Biochemist: The target is TATA-box-binding protein C from Halobacteria, possibly a single domain of it.

Target sequence: MEIVNIVATGVLNYDELDITELYDDLDDEISRLKPGRLDIQYGDETPLIMIYPAGTYTIPGATSREELQQVREKFINHLVEVTKGELSESSFSIKYMVFMHDLGEEIDLEALAIQLGFENVEYEPEQFAGLIYRTDNPSGVVLIFSSGKILFTGFEGKEEAETVKDQLMDQLL

Starting minibinder: MSLKELEFLFDEDDFDDDPRKAFAYFAGLLYDVFDEEMDELKRRGASEEKLKEVRQDFFRIQLKFLSRFFN

Structure prediction before any mutation:
Amino acid sequence: MEIVNIVATGVLNYDELDITELYDDLDDEISRLKPGRLDIQYGDETPLIMIYPAGTYTIPGATSREELQQVREKFINHLVEVTKGELSESSFSIKYMVFMHDLGEEIDLEALAIQLGFENVEYEPEQFAGLIYRTDNPSGVVLIFSSGKILFTGFEGKEEAETVKDQLMDQLL
Amino acid sequence: MSLKELEFLFDEDDFDDDPRKAFAYFAGLLYDVFDEEMDELKRRGASEEKLKEVRQDFFRIQLKFLSRFFN
């Protein structure tokens, strides 16, 4: 089971953040100013950073905690330098993660939908090929493809996702 | 406002044929709308059952978009 997406957010302490002024101080090769948002990407293989006038920011798309931490540190250090030490960060947290497990074999989604119970799944293959499974205890969402690829999200961490995966494997026996 | 209506707010030209950028951009926007929707529901005194439903709907929508890179 591997991380395929992390979404994290942070809050900046800077008096009336002006994203237009920040954009003017940034290299236009790494940044783009949008209506109500400033986007920064330091390189083609680095996570995007989305900055809002309210002083919040979002980093979607990291595939490891190490990658997330590295881009966040670079971002905060960069903004501290650009604001001449007046900017700081008051909070930062991971909001959710997506995990993937590849079973390595095909799954009969119609049979699985029946086994998991109609009330717990959404499976309408004419509209979307995957089977959506809503879990309780732990609460989350699982997306299952006939290829054997399985996505997990809405769990508090990898341990919860692994627990749900093990429960799901028992249904496939 | 539904999370599906937000799908039309992102600029597809920013993706430059890089599906990883498209996914990351959309994931960020979806989360930001979801977070605001959850805050509004909490201010209105929504039940824990309603909050759970909206949270699971967000994750359902997010996984459907992510799946374009894993199917």

Structural biologist: Every structure and binding outcome here is predicted, not measured.

Biochemist: Suppose we mutate the binder's Leu63 to Phe. What happens to binding?

Structural biologist: Probably little change at all. In helix 3, Leu63 lies against the target's Val98, Val141, Val142, Leu143, Leu151 and Thr153. Phe keeps these and adds Phe152, so this largely hydrophobic patch seems to accept either side chain. Elsewhere, salt bridges to the target's Asp136 and Arg134 disappear. The parent sequence keeps Leu.

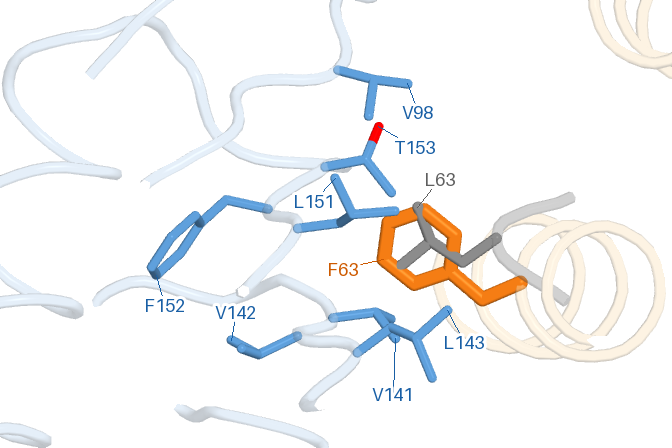
Binder Leu63 to Phe near target Val98, Val141, Leu143 and Leu151, with the old side chain gray, the new one orange and target residues blue. The close-ups each come from a single predicted structure, whose polar contacts are dashed; the text counts only contacts that most of the models share.

Biochemist: How does Ala27 to Lys, with Arg55 to Lys, change affinity?

Structural biologist: It probably lowers it sharply. Ala27, in helix 2, grazes the target's Asn5, Val7, Pro60 and Tyr96, while Arg55, in helix 3, hydrogen-bonds to the backbone of target Gly154. The candidate has no reliable predicted binding arrangement. Lys27 might crowd a charge into a tight space, or Lys55 might miss the backbone, but I cannot separate the two.

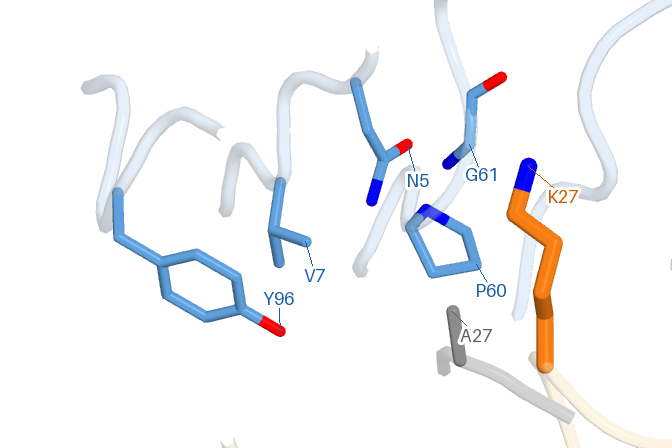
Binder Ala27 to Lys, with target Asn5, Val7, Pro60 and Tyr96.

Biochemist: Categorise Phe23 to Ile with Ala24 to Ser: affinity-enhancing, reducing or neutral?

Structural biologist: Affinity-enhancing, by prediction. Both sit in helix 2. Phe23 rests on the target's Asn5, which Ile only brushes. Ala24 hardly reaches target Pro60, whereas Ser packs against Pro60 and Leu48 and hydrogen-bonds to the Pro60 backbone. A small hydroxyl-bearing residue plausibly suits that spot, though neither mutation is tested alone. Both enter the parent sequence.

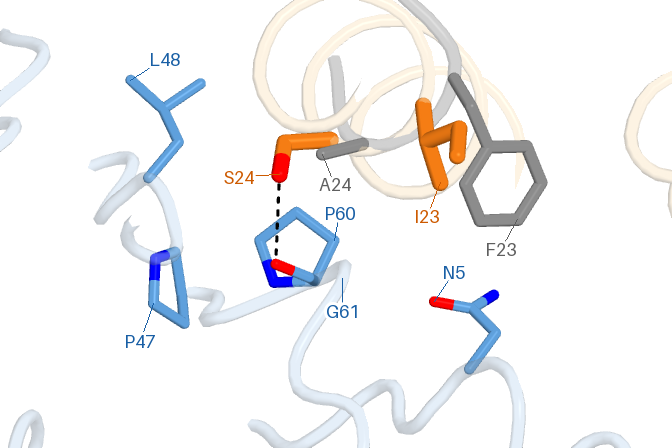
Binder Phe23 to Ile and Ala24 to Ser, with target Asn5, Leu48, Pro60 and Gly61.

Biochemist: Tell me whether a candidate with Asp14 to Gln and Gly28 to Tyr gains or loses affinity.

Structural biologist: It is predicted to lose affinity. Asp14, in a loop, forms salt bridges with the target's Arg32 and Lys34, while neutral Gln finds no lasting partner. In helix 2, Gly28 skims target Met50, Thr58 and Pro60; Tyr instead presses on Arg37, Met50 and Tyr52. The binder's Ser24 also loses its backbone hydrogen bond. Either the missing charge or the added bulk could be responsible.

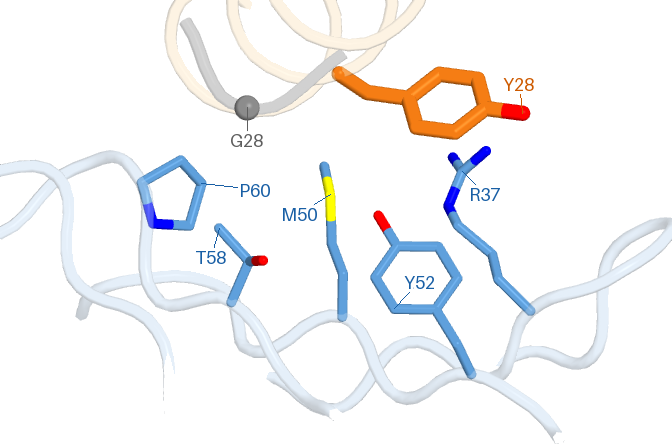
Binder Gly28 to Tyr, with target Arg37, Met50, Tyr52 and Pro60.

Biochemist: What would happen if the binder's Lys21 became Leu?

Structural biologist: Binding would likely improve. Lys21, in helix 2, puts a positive charge near the target's Arg32. Leu removes it and lightly touches target Gln41 and Leu48. With so little new contact, I infer that relief from repulsion is the main benefit. Leu21 joins the parent sequence.

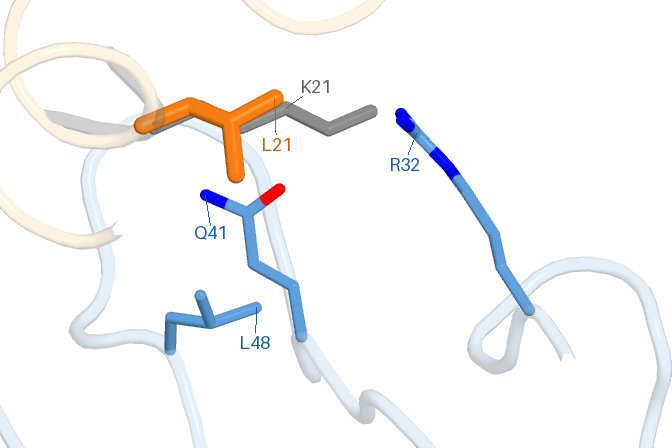
Binder Lys21 to Leu, with target Arg32, Gln41 and Leu48.

Biochemist: How is affinity affected by Asp13 to Glu with Glu53 to Lys?

Structural biologist: It is probably unchanged. Neither Asp13, in a loop, nor Glu53, in helix 3, has a stable partner on the target. Glu13 just reaches target Lys34, and Lys53 stays unengaged, which may explain why reversing that charge is tolerated. Neither mutation is kept.

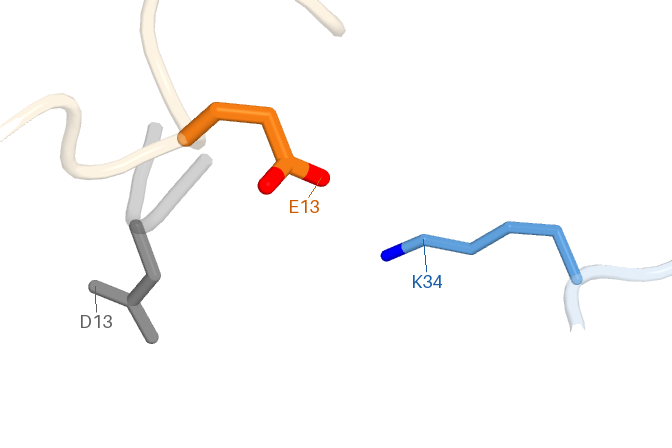
Binder Asp13 to Glu, with target Lys34.

Biochemist: How would you classify Ser24 to Glu with Phe59 to Tyr?

Structural biologist: As affinity-reducing in the prediction. Glu24 trades Ser's packing and hydrogen bond at target Pro60 for contacts with Pro47 and Gly61 and a bond to the Leu48 backbone. In helix 3, Tyr59 retains Phe's contacts with target Tyr96, Val141, Thr153 and Gly154, but the binder's Gln56 loses hydrogen bonds to target Ser139 and Gly140. Glu may be too large or charged for its spot, though the Tyr hydroxyl could also contribute.

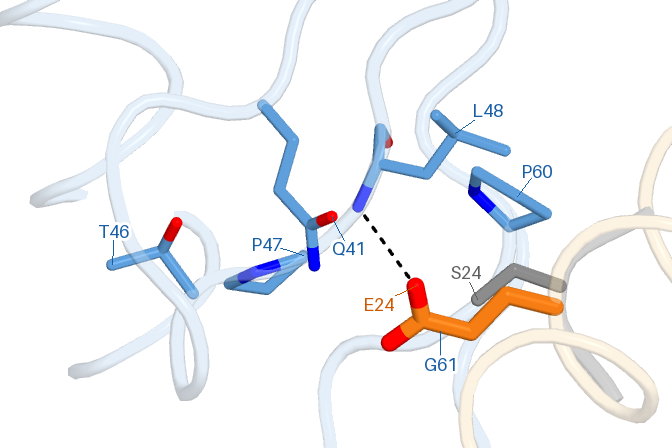
Binder Ser24 to Glu, with target Pro47, Leu48, Pro60 and Gly61.

Biochemist: Does Ser24 to Val with Asp32 to Tyr gain or lose affinity?

Structural biologist: It loses a great deal of predicted affinity. Val24 still contacts the target's Leu48 and Pro60, but has no hydroxyl for the backbone bond. Asp32, in helix 2, hydrogen-bonds to target Tyr52 and Thr58, whereas Tyr only leans on Tyr52. The salt bridge from binder Arg20 to target Glu67 goes too. Packing apparently cannot replace these polar links, although each mutation's share is unknown.

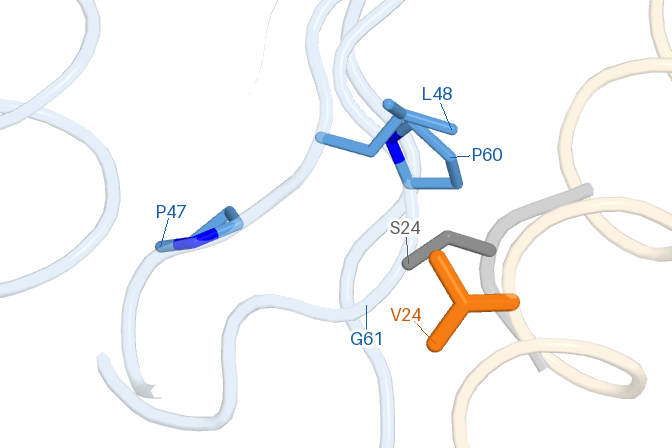
Binder Ser24 to Val, with target Pro47, Leu48, Pro60 and Gly61.

Biochemist: Suppose we introduce Ser67 to Glu into the binder. What happens?

Structural biologist: Binding would probably weaken. Ser67, late in helix 3, sits against the target's Phe145. Glu touches both Phe145 and Phe128, while binder Leu63 loses contact with target Val98. The likely cost is placing a carboxylate among aromatic rings with no positive partner. Ser stays.

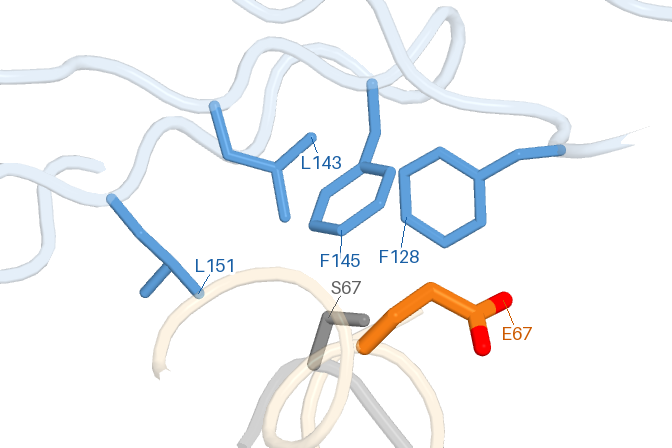
Binder Ser67 to Glu, with target Phe128, Leu143, Phe145 and Leu151.

Biochemist: How does Asp13 to Glu alone change affinity?

Structural biologist: It probably leaves it unchanged. Neither side chain holds on to the target from this loop position, and the charge is the same. The binder's Gln56 loses its hydrogen bonds to target Ser139 and Gly140 without evident cost. The parent sequence stands.

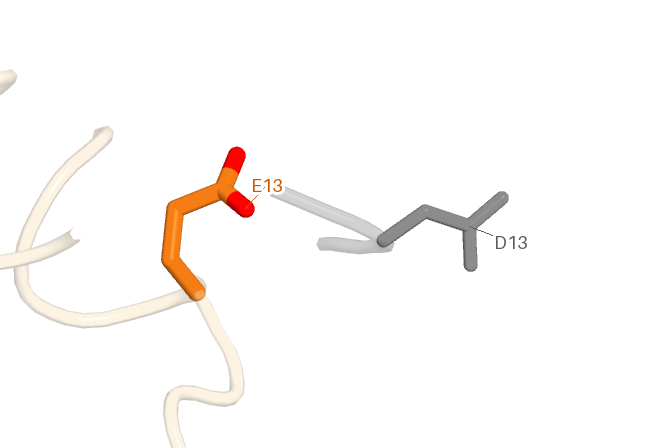
Binder Asp13 to Glu, with the old binder laid onto the new pose and no target residue close enough to draw.

Biochemist: Categorise Ser24 to Met with Gly28 to Tyr.

Structural biologist: Strongly affinity-reducing, as modelled. Met24 keeps Ser's packing against target Leu48 and Pro60 and adds Pro47, but gives up the backbone bond. Tyr28 bears on target Met50 and Tyr52 where Gly made only glancing contact, and binder Leu29 comes away from Met50. Both candidates with Tyr28 fare worse, suggesting that helix 2 needs small residues to lie close, though neither isolates that mutation.

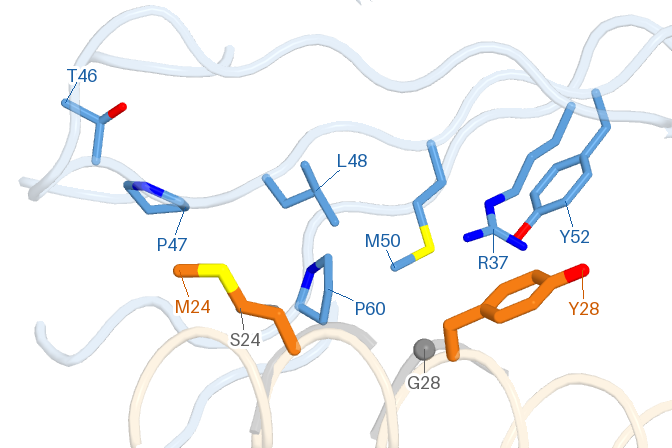
Binder Ser24 to Met and Gly28 to Tyr, with target Pro47, Leu48, Met50, Tyr52 and Pro60.

Biochemist: Tell me whether Asp13 to Glu with Arg60 to Val gains or loses affinity.

Structural biologist: It is expected to gain affinity. Arg60, in helix 3, packs against the target's Ile132; Val covers both Ile132 and Val141. A compact hydrophobic side chain plausibly suits these two, and it removes a positive charge from the vicinity of target Arg134. Glu13 now forms a salt bridge with target Lys34, which Asp lacks. Since Glu13 alone makes little difference, Val60 is the likelier cause, but they may cooperate. Both enter the parent sequence.

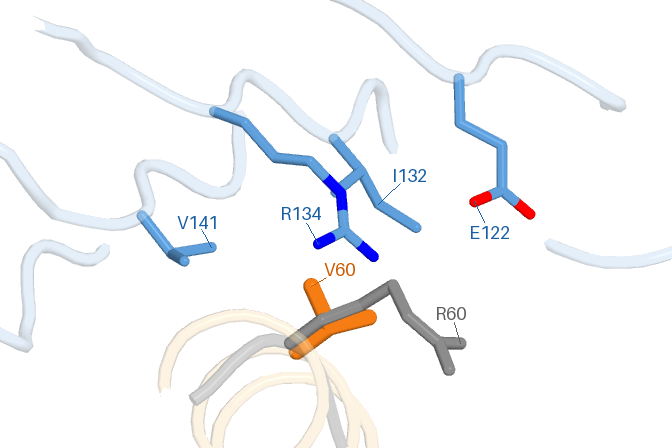
Binder Arg60 to Val, with target Glu122, Ile132, Arg134 and Val141.

Biochemist: What would Ala27 to Leu with Ser67 to Glu do to binding?

Structural biologist: It would probably weaken it. Leu27 packs against the target's Asn5, which Ala only grazes, but binder Ser24 loses both its packing and its bond to target Pro60. Glu67 again adds target Phe128 to Ser's contact with Phe145. Because that mutation is unfavorable alone, I cannot say whether Leu27 adds to the loss.

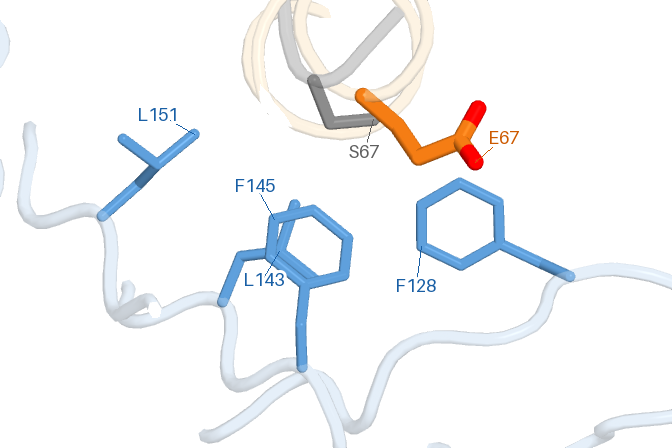
Binder Ser67 to Glu, with target Phe128, Leu143, Phe145 and Leu151.

Biochemist: How does the binder's Tyr25 to Arg change affinity?

Structural biologist: Probably very little. Tyr25, in helix 2, rests on the target's Leu48. Arg instead forms a salt bridge with target Asp39 but also approaches the positive Arg37, so gains and losses may cancel. Binder Ser24 loses its backbone bond here too, which suggests that this bond is not essential. Tyr stays.

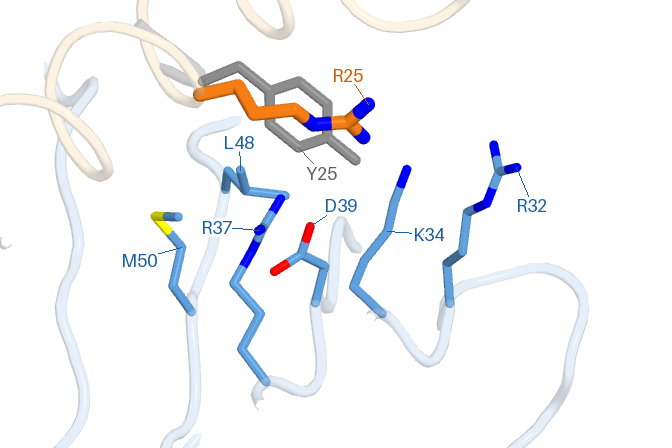
Binder Tyr25 to Arg, with target Arg37, Asp39 and Leu48.

Biochemist: Which category fits Arg20 to Leu with Leu29 to Phe?

Structural biologist: Affinity-reducing, according to the prediction. Arg20, in helix 2, packs against the target's Glu45 and Thr46, hydrogen-bonds to the Glu45 backbone and forms a salt bridge with target Glu67. Leu retains only the Glu45 packing. Further along the helix, Phe29 merely skims target Met50 and Arg37, whereas Leu29 sits firmly on Met50. Losing a positive charge beside an acidic patch looks costly, but both mutations shed contacts.

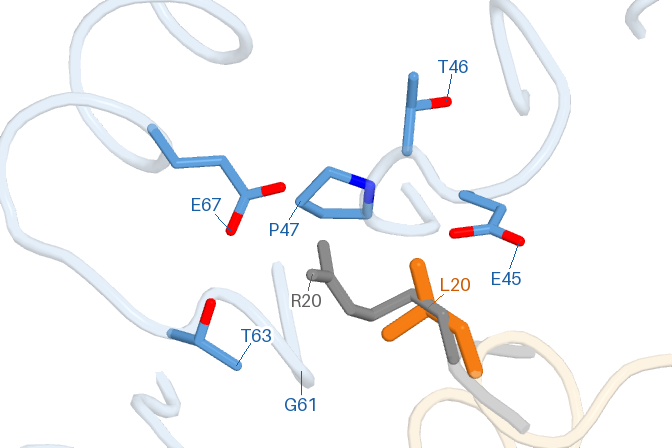
Binder Arg20 to Leu, with target Glu45, Thr46 and Glu67.

Biochemist: Does Leu29 to Phe with Ser67 to Glu gain or lose affinity?

Structural biologist: It is predicted to lose affinity. Phe29 again has a looser hold than Leu on target Met50, and Glu67 lies against target Phe128 and Phe145, where Ser meets only Phe145. Binder Asp32 regains hydrogen bonds to target Tyr52 and Thr58, apparently without making up the loss. Glu67 could account for the result, leaving Phe29's effect uncertain. Neither is kept.

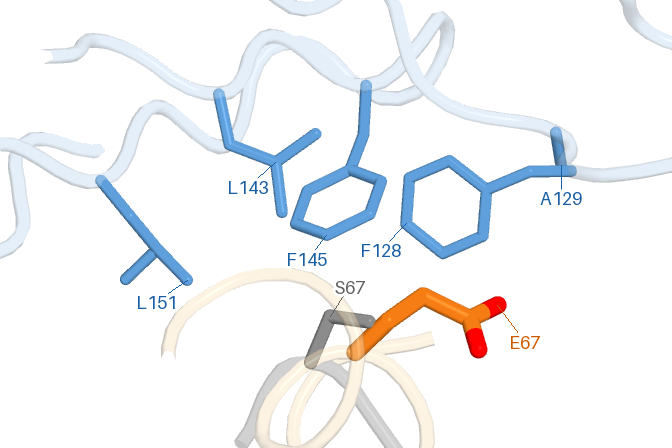
Binder Ser67 to Glu, with target Phe128, Leu143, Phe145 and Leu151.

Biochemist: Which design comes out best overall?

Structural biologist: The one carrying Asp13 to Glu, Lys21 to Leu, Phe23 to Ile, Ala24 to Ser and Arg60 to Val. Its predicted binding is far better than the starting design's, and its interface is modelled with confidence.

Final sequence: MSLKELEFLFDEEDFDDDPRLAISYFAGLLYDVFDEEMDELKRRGASEEKLKEVRQDFFVIQLKFLSRFFN

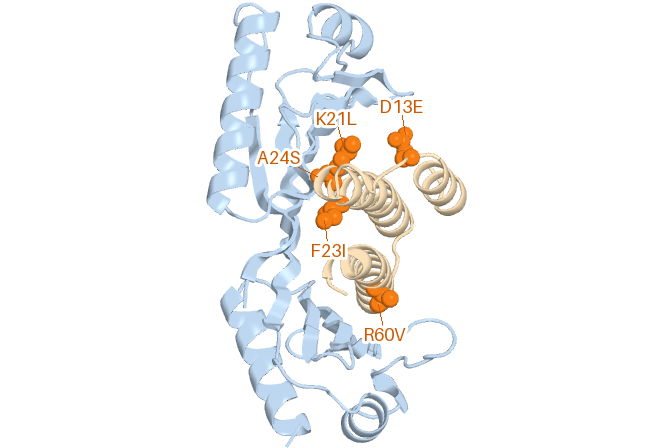
The whole final complex, with the target pale blue, the binder pale orange and side chains that differ from the start as orange spheres.

Biochemist: So what does this target want from a binder?

Structural biologist: The predictions favor two helices laid against its strands. Helix 3 supplies hydrophobic side chains: Phe58 and Phe59 by the target's Tyr96, Val60 on Ile132 and Val141, Leu or Phe at 63 against Val98, Leu143 and Leu151, and Phe70 on Val4. Around them, binder Arg55 bonds to target Gly154, Gln56 to the region around Ser139, and Gln62 to Tyr96, while Lys52 and Asp57 pair with target Asp136 and Arg134. Many of these positions are never varied, so their importance is inferred from contacts.

In helix 2, the predictions favor small residues at 24, 27 and 28, notably Ser24 beside target Pro60. Binder Leu29 covers target Met50, Tyr31 lies across Val7, Thr9, Lys95 and Tyr96, and Asp32 meets Tyr52. Charges should complement their surroundings, with binder Arg20 facing target Glu67, a neutral Leu21 near Arg32, and acidic loop residues toward Lys34.

The clearest things to avoid, both seen in single mutations, are Lys at binder position 21 and Glu at 67. Bulk at 24, 27 or 28 also looks unfavorable, though that evidence comes only from paired mutations.